Engineer: What surface does this nanobody cover? The target is a DUF4440 domain-containing protein from Actinomycetes.

Target sequence: MDDPAEFLRRYERATNSHDIARLAPLIAADASYWFTDGSHHGRDDVLAAIARTFRTITDETYSLSEVAWLYRDADHVACRYRFRWSGTVDGRSASGAGRGTAVLIRSADGWQVQHEHLSH

Starting nanobody: EVQLVESGGGLVQAGGSLRLSCAASGFTFGDSDFYWYRQAPGKQRVVVASITTDGITDYSNSVKGRFTISRDNAKNTVYLQMNSLKPEDTAVYYCARYFKVGAYEADHWGQGTQVTVSS

Analyst: It covers several strands, part of a helix and nearby loops, a patch mixing aromatic and aliphatic side chains with polar ones. The nanobody reaches it mainly through CDR3, and its numbering is sequential, following no antibody scheme. All structures and binding outcomes here are computational estimates, with nothing measured.

Engineer: What does p.Tyr104Arg do to the binder?

Analyst: Tyr104, in CDR3, lies against the target's Thr53, Ile57, Glu60, Tyr62, Phe83, Trp85 and Leu118, and hydrogen-bonds to Glu60. The mutant ranks lower than the reference, meaning the best design so far. It has no reliable modelled placement, but a charge probably suits this largely hydrophobic pocket poorly, even with Glu60 nearby.

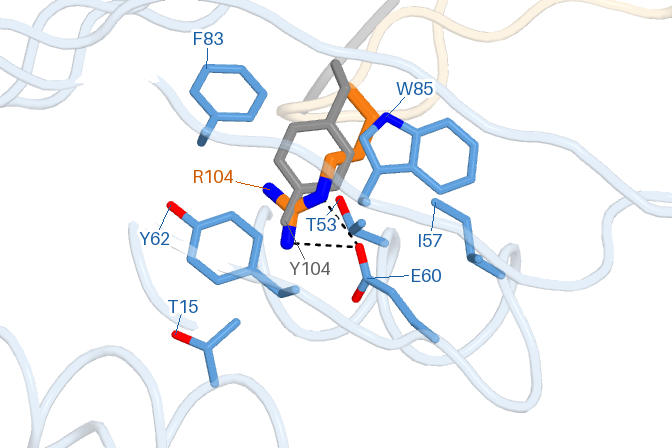
The p.Tyr104Arg site, with the old side chain gray, the new one orange and target residues, including Glu60, Phe83 and Trp85, blue. Here and below, any dashes link polar atoms that lie close in one sampled model; the text goes by what most predictions agree on, which may be fewer bonds.

Engineer: What about p.Val101Met, in the same loop?

Analyst: Val101 touches the target's Ile57, Trp85 and Val89. Predicted binding is reduced, and the binding geometry is uncertain. Methionine is also hydrophobic, but may be too long for the space.

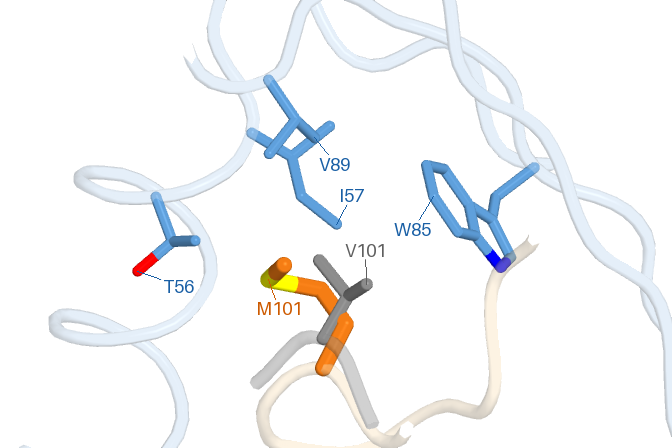
The p.Val101Met replacement beside target Thr56, Ile57, Trp85 and Val89.

Engineer: And p.Val101Tyr?

Analyst: This puts an aromatic ring where valine meets those same residues. It ranks worse, with no dependable pose. Excess bulk could explain both results at this position.

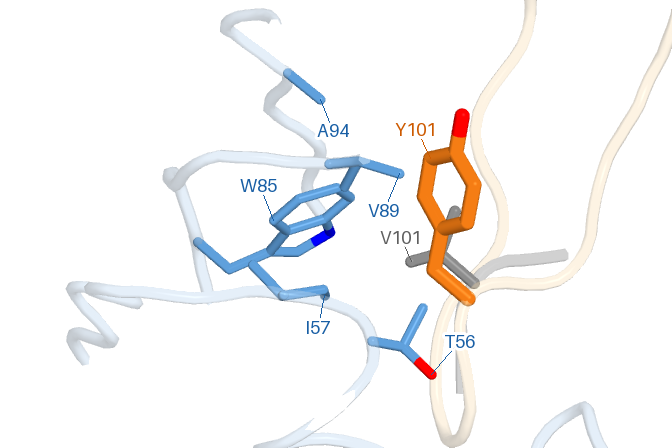
The p.Val101Tyr replacement near target Ile57, Trp85, Val89 and Ala94.

Engineer: How does p.Tyr104Ile fare?

Analyst: It swaps the pocket's tyrosine, partner to target Glu60, for a branched hydrocarbon. Computed binding goes down, and the placement is unresolved. Hydrophobicity alone seems insufficient without the ring or its hydroxyl.

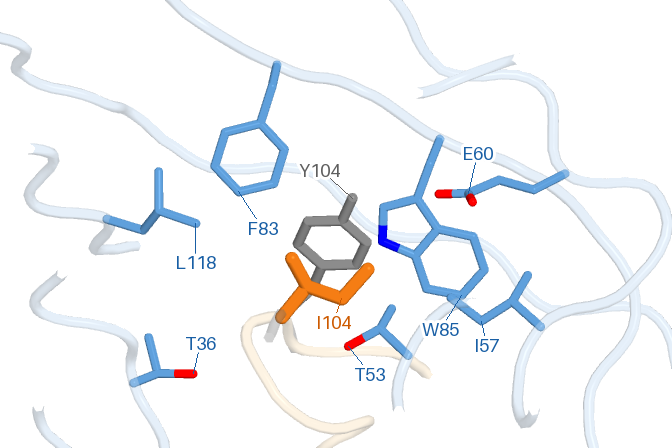
The p.Tyr104Ile replacement among target Ile57, Glu60, Phe83 and Trp85.

Engineer: What happens with p.Ala103Pro?

Analyst: Ala103, in CDR3, rests on target Phe35 and Thr53, and its backbone hydrogen-bonds to Thr36 and Thr53. The mutant ranks higher and becomes the reference. Proline keeps that packing and a backbone bond to Thr36, and reaches target Leu118.

The pose shifts, bringing binder Glu1 against target Arg92, and binder Val2 against target Asp90 with a bond between their backbones. Binder Tyr98, Val101 and Tyr104 lose touch with target His120, Val89 and Thr53, respectively. Proline may stiffen the loop in a useful shape while adding nonpolar contact.

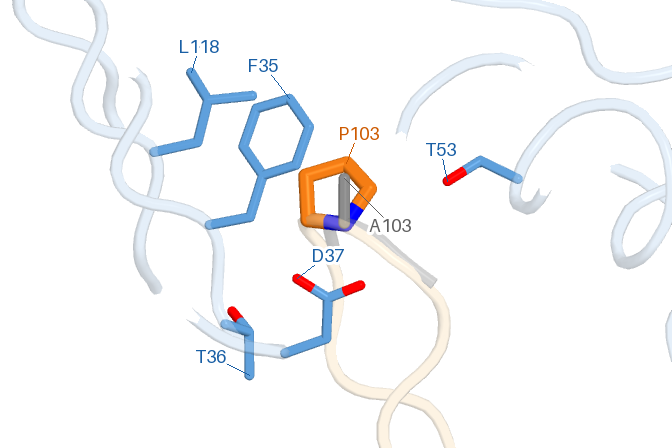
The p.Ala103Pro replacement with target Phe35, Thr36, Thr53 and Leu118.

Engineer: With that proline carried forward, what does p.Phe27Pro do?

Analyst: Phe27, in CDR1, only grazes target Asp90. Predicted binding is reduced. This proline makes no lasting target contact, and binder His108 loses its hydrogen bond to the backbone of target Ser93. Phenylalanine may help support the neighbouring CDR3.

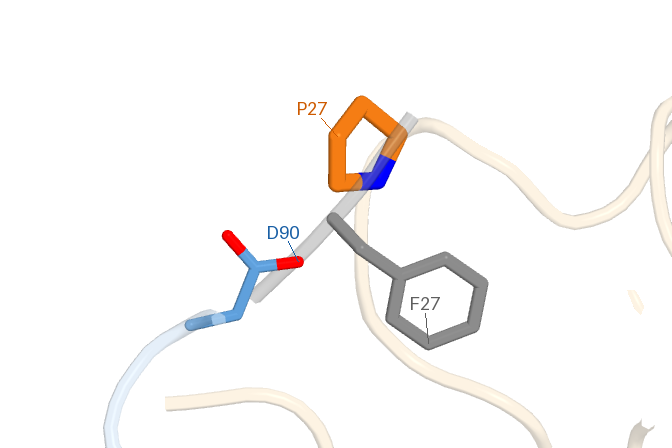
The p.Phe27Pro replacement near target Asp90.

Engineer: And p.Pro103Gln?

Analyst: Pro103 touches target Phe35, Thr53 and Leu118, and bonds through its backbone to Thr36. The mutant ranks lower. Glutamine keeps all this and adds a hydrogen bond to Thr53, which binder Tyr104 touches again. However, binder Val2 loses its bond to target Asp90, and binder His108 leaves target Val89 and Ser93. Proline's rigidity may matter more than an extra local bond.

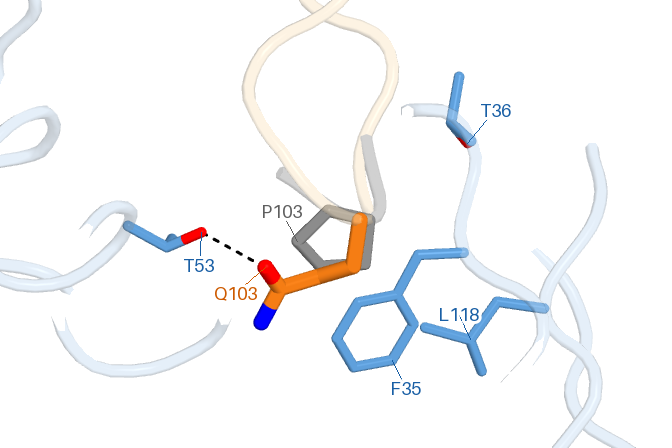
The p.Pro103Gln replacement with target Phe35, Thr36, Thr53 and Leu118.

Engineer: What about p.Val101Leu?

Analyst: In the current reference, Val101 sits against target Thr56 and Ile57. Computed binding goes down. Leucine trades Thr56 for Trp85, and binder Val2 bonds to target Arg92 instead of Asp90. Binder Arg97 loses its salt bridge to Asp90, and Pro103 its contact with target Leu118. Even a modestly larger side chain seems to displace the loop.

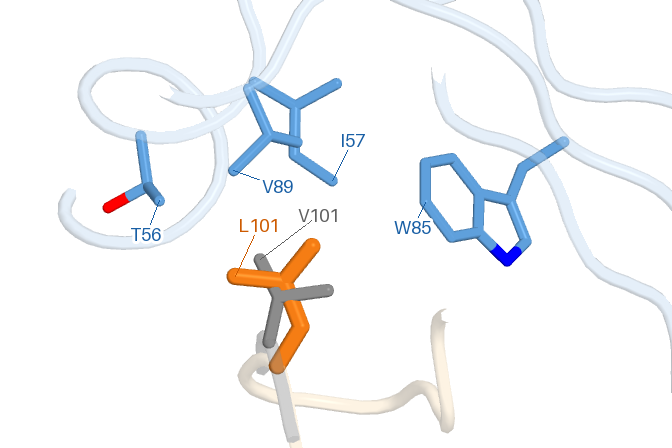
The p.Val101Leu replacement beside target Thr56, Ile57, Trp85 and Val89.

Engineer: How does p.Tyr104Thr compare?

Analyst: Tyr104 now contacts target Ile57, Tyr62, Phe83 and Trp85, still bonding to Glu60. This mutant ranks far worse and cannot be placed reliably. Threonine has a hydroxyl, but is probably too short to fill the pocket or reach Glu60.

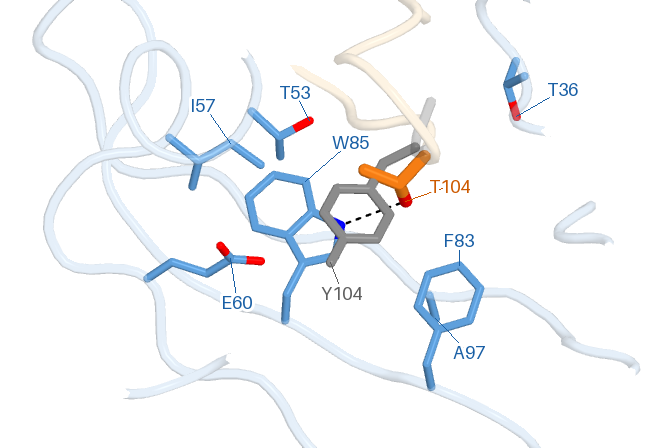
The p.Tyr104Thr replacement among target Ile57, Glu60, Phe83 and Trp85.

Engineer: And p.Asp58Asn, in CDR2?

Analyst: Asp58 has no persistent contact with the target. Predicted binding is essentially unchanged, so the reference stays. Asparagine makes none either, suggesting this charge matters little to the interface.

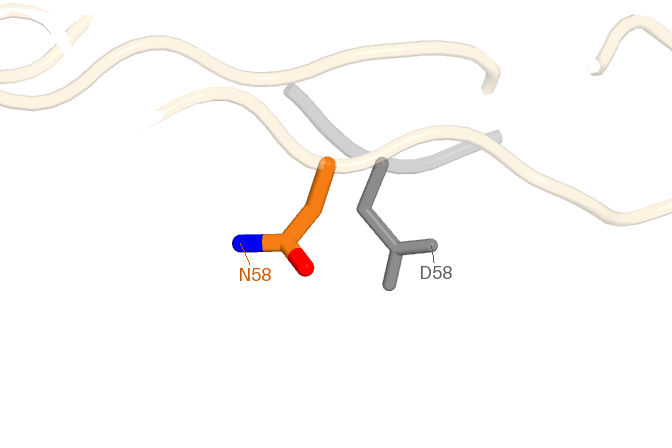
The p.Asp58Asn replacement, with no target residue close enough to draw.

Engineer: What does p.Gly102Asn do?

Analyst: Gly102, in CDR3, forms a hydrogen bond between its backbone and that of target Asp37. Computed binding goes down sharply, leaving no trustworthy pose. The loop may need glycine's backbone freedom here, or lack room for a side chain.

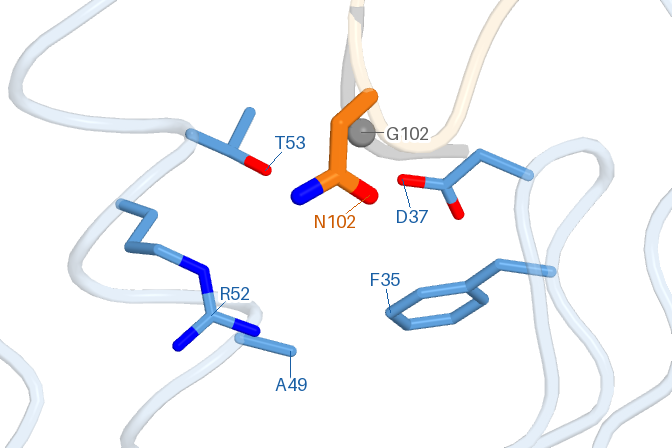
The p.Gly102Asn replacement near target Phe35, Asp37, Arg52 and Thr53.

Engineer: What about p.His108Glu?

Analyst: His108, at the end of CDR3, leans on target Val89 and Arg92 and bonds to the Ser93 backbone. The mutant ranks worse. Glutamate merely brushes Arg92 despite their opposite charges, and binder Val2 and Arg97 lose their hold on target Asp90. Binder Pro103 gains a backbone bond with target Thr36, and Tyr104 reaches target Leu118, but these apparently cannot compensate. Repulsion from Asp90 may contribute.

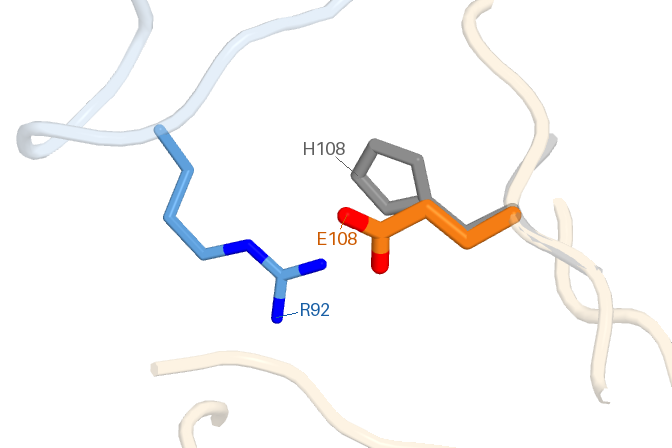
The p.His108Glu replacement near target Arg92, with the old binder laid onto the new pose.

Engineer: And p.Tyr98Gly?

Analyst: Tyr98, in CDR3, no longer has a stable target contact in the reference. Predicted binding is reduced. Glycine has none either, so contacts do not explain the result. The loop may lose internal support.

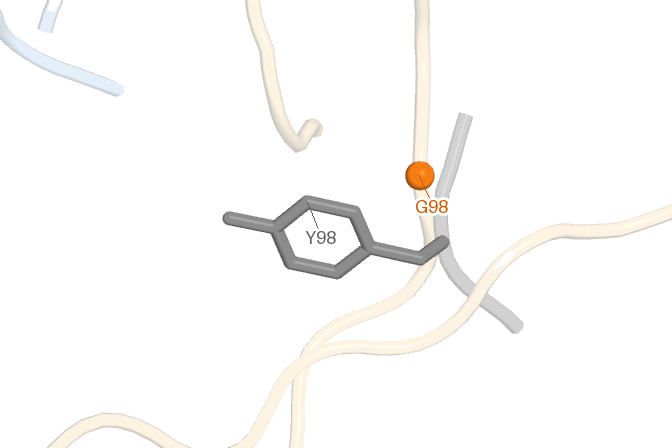
The p.Tyr98Gly replacement, with no target residue within drawing range.

Engineer: How does p.Ile56Ser fare?

Analyst: Binder Ile56, in CDR2, does not consistently touch the target. The mutant ranks about level with the reference and is not kept. Serine likewise stays off the interface, which probably explains the indifference.

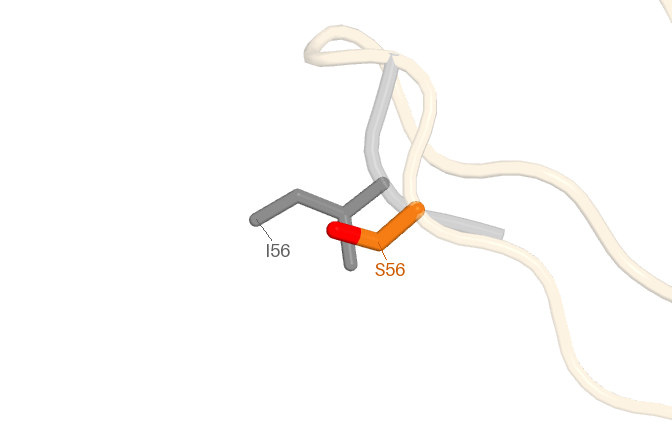
The p.Ile56Ser replacement, with no target residue near enough to show.

Engineer: What happens with p.Asp107Leu?

Analyst: Asp107, in CDR3, bonds to the backbone of target Ser95 in the starting design, but has no firm contact in the reference. The mutant ranks far higher and becomes the new reference. Leucine restores the bond between backbones. Binder Phe99 gains contact with target Ala94, while binder Val2 and His108 gain hydrogen bonds to target Arg92 and Val89, respectively. Binder Glu1, Arg97 and Pro103 give up their respective contacts with target Arg92, Asp90 and Leu118.

Since leucine's own contact is through its backbone, the benefit is probably indirect. It favors an extended conformation more than aspartate does, and removing the charge may help this segment settle along the target strand.

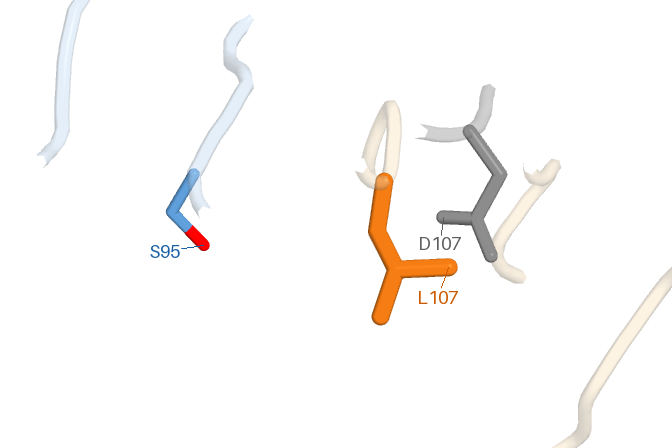
The p.Asp107Leu replacement beside target Ser95.

Engineer: With Pro103 and Leu107 both present, what does p.Ile56Ser do?

Analyst: Binder Ile56 still lacks a regular partner on the target. Predicted binding is about the same, and isoleucine stays. Serine finds no partner either, consistent with a position outside the interface.

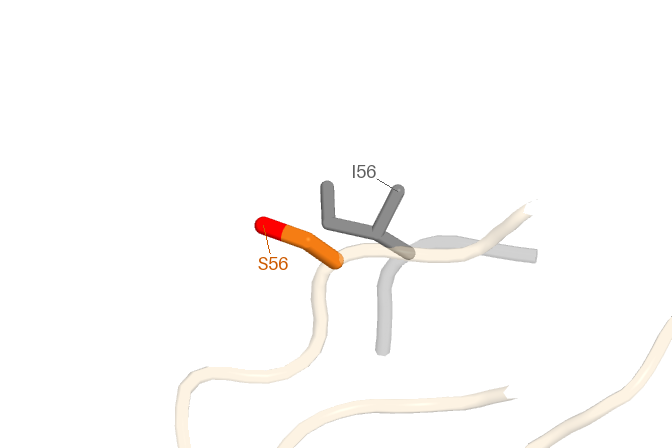
The p.Ile56Ser replacement in this background, with no target residue close enough to draw.

Engineer: And p.Glu105Arg?

Analyst: Glu105, in CDR3, touches and hydrogen-bonds to target His120. Computed binding goes down steeply. Arginine keeps both interactions, but binder Val2 loses its bond to target Asp90 and its packing against Arg92, and binder Phe99 leaves target Ala94. The local contacts do not explain the drop. Reversed charge or extra length may disturb how the whole binder sits.

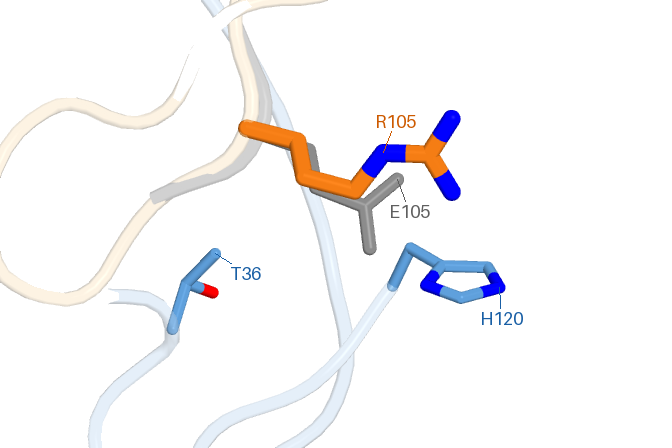
The p.Glu105Arg replacement with target Thr36 and His120.

Engineer: Which design ranks best overall?

Analyst: The one carrying p.Ala103Pro/p.Asp107Leu, which ranks far better than the start and has a confidently predicted interface.

Its sequence: EVQLVESGGGLVQAGGSLRLSCAASGFTFGDSDFYWYRQAPGKQRVVVASITTDGITDYSNSVKGRFTISRDNAKNTVYLQMNSLKPEDTAVYYCARYFKVGPYEALHWGQGTQVTVSS

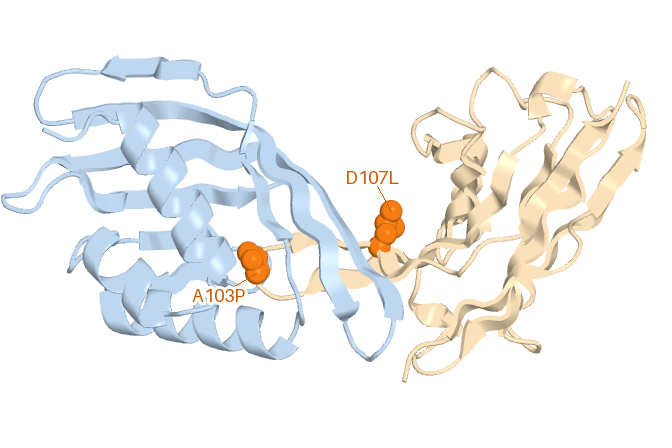
The final complex, with the target pale blue, the binder pale orange and the side chains that differ from the start as orange spheres.

Engineer: So what does this target want from a binder?

Analyst: The predictions favor a CDR3 that fills the hydrophobic pocket and pairs with a target strand. Tyr104 supplies a ring for target Tyr62, Phe83 and Trp85, and a hydroxyl for Glu60. Before it come a compact Val101 against target Ile57, Gly102 bonding to target Asp37, and a rigid Pro103 on target Phe35. Beside target His120, glutamate at binder position 105 is favored over arginine.

Farther along, the binder's uncharged Leu107 and framework Trp109 pair backbones with target Ser95 and Ser93. Binder Phe99 and His108 cover target Val89 and Ala94, while binder Val2 holds target Asp90 and Arg92.

In the binder, the predictions disfavor larger residues at 101, nonaromatic ones at 104, asparagine at 102, glutamine at 103 and glutamate at 108. They tolerate the CDR2 replacements, but disfavor proline at 27 and glycine at 98, where the original aromatic residues hardly meet the target and may instead support the binding loop.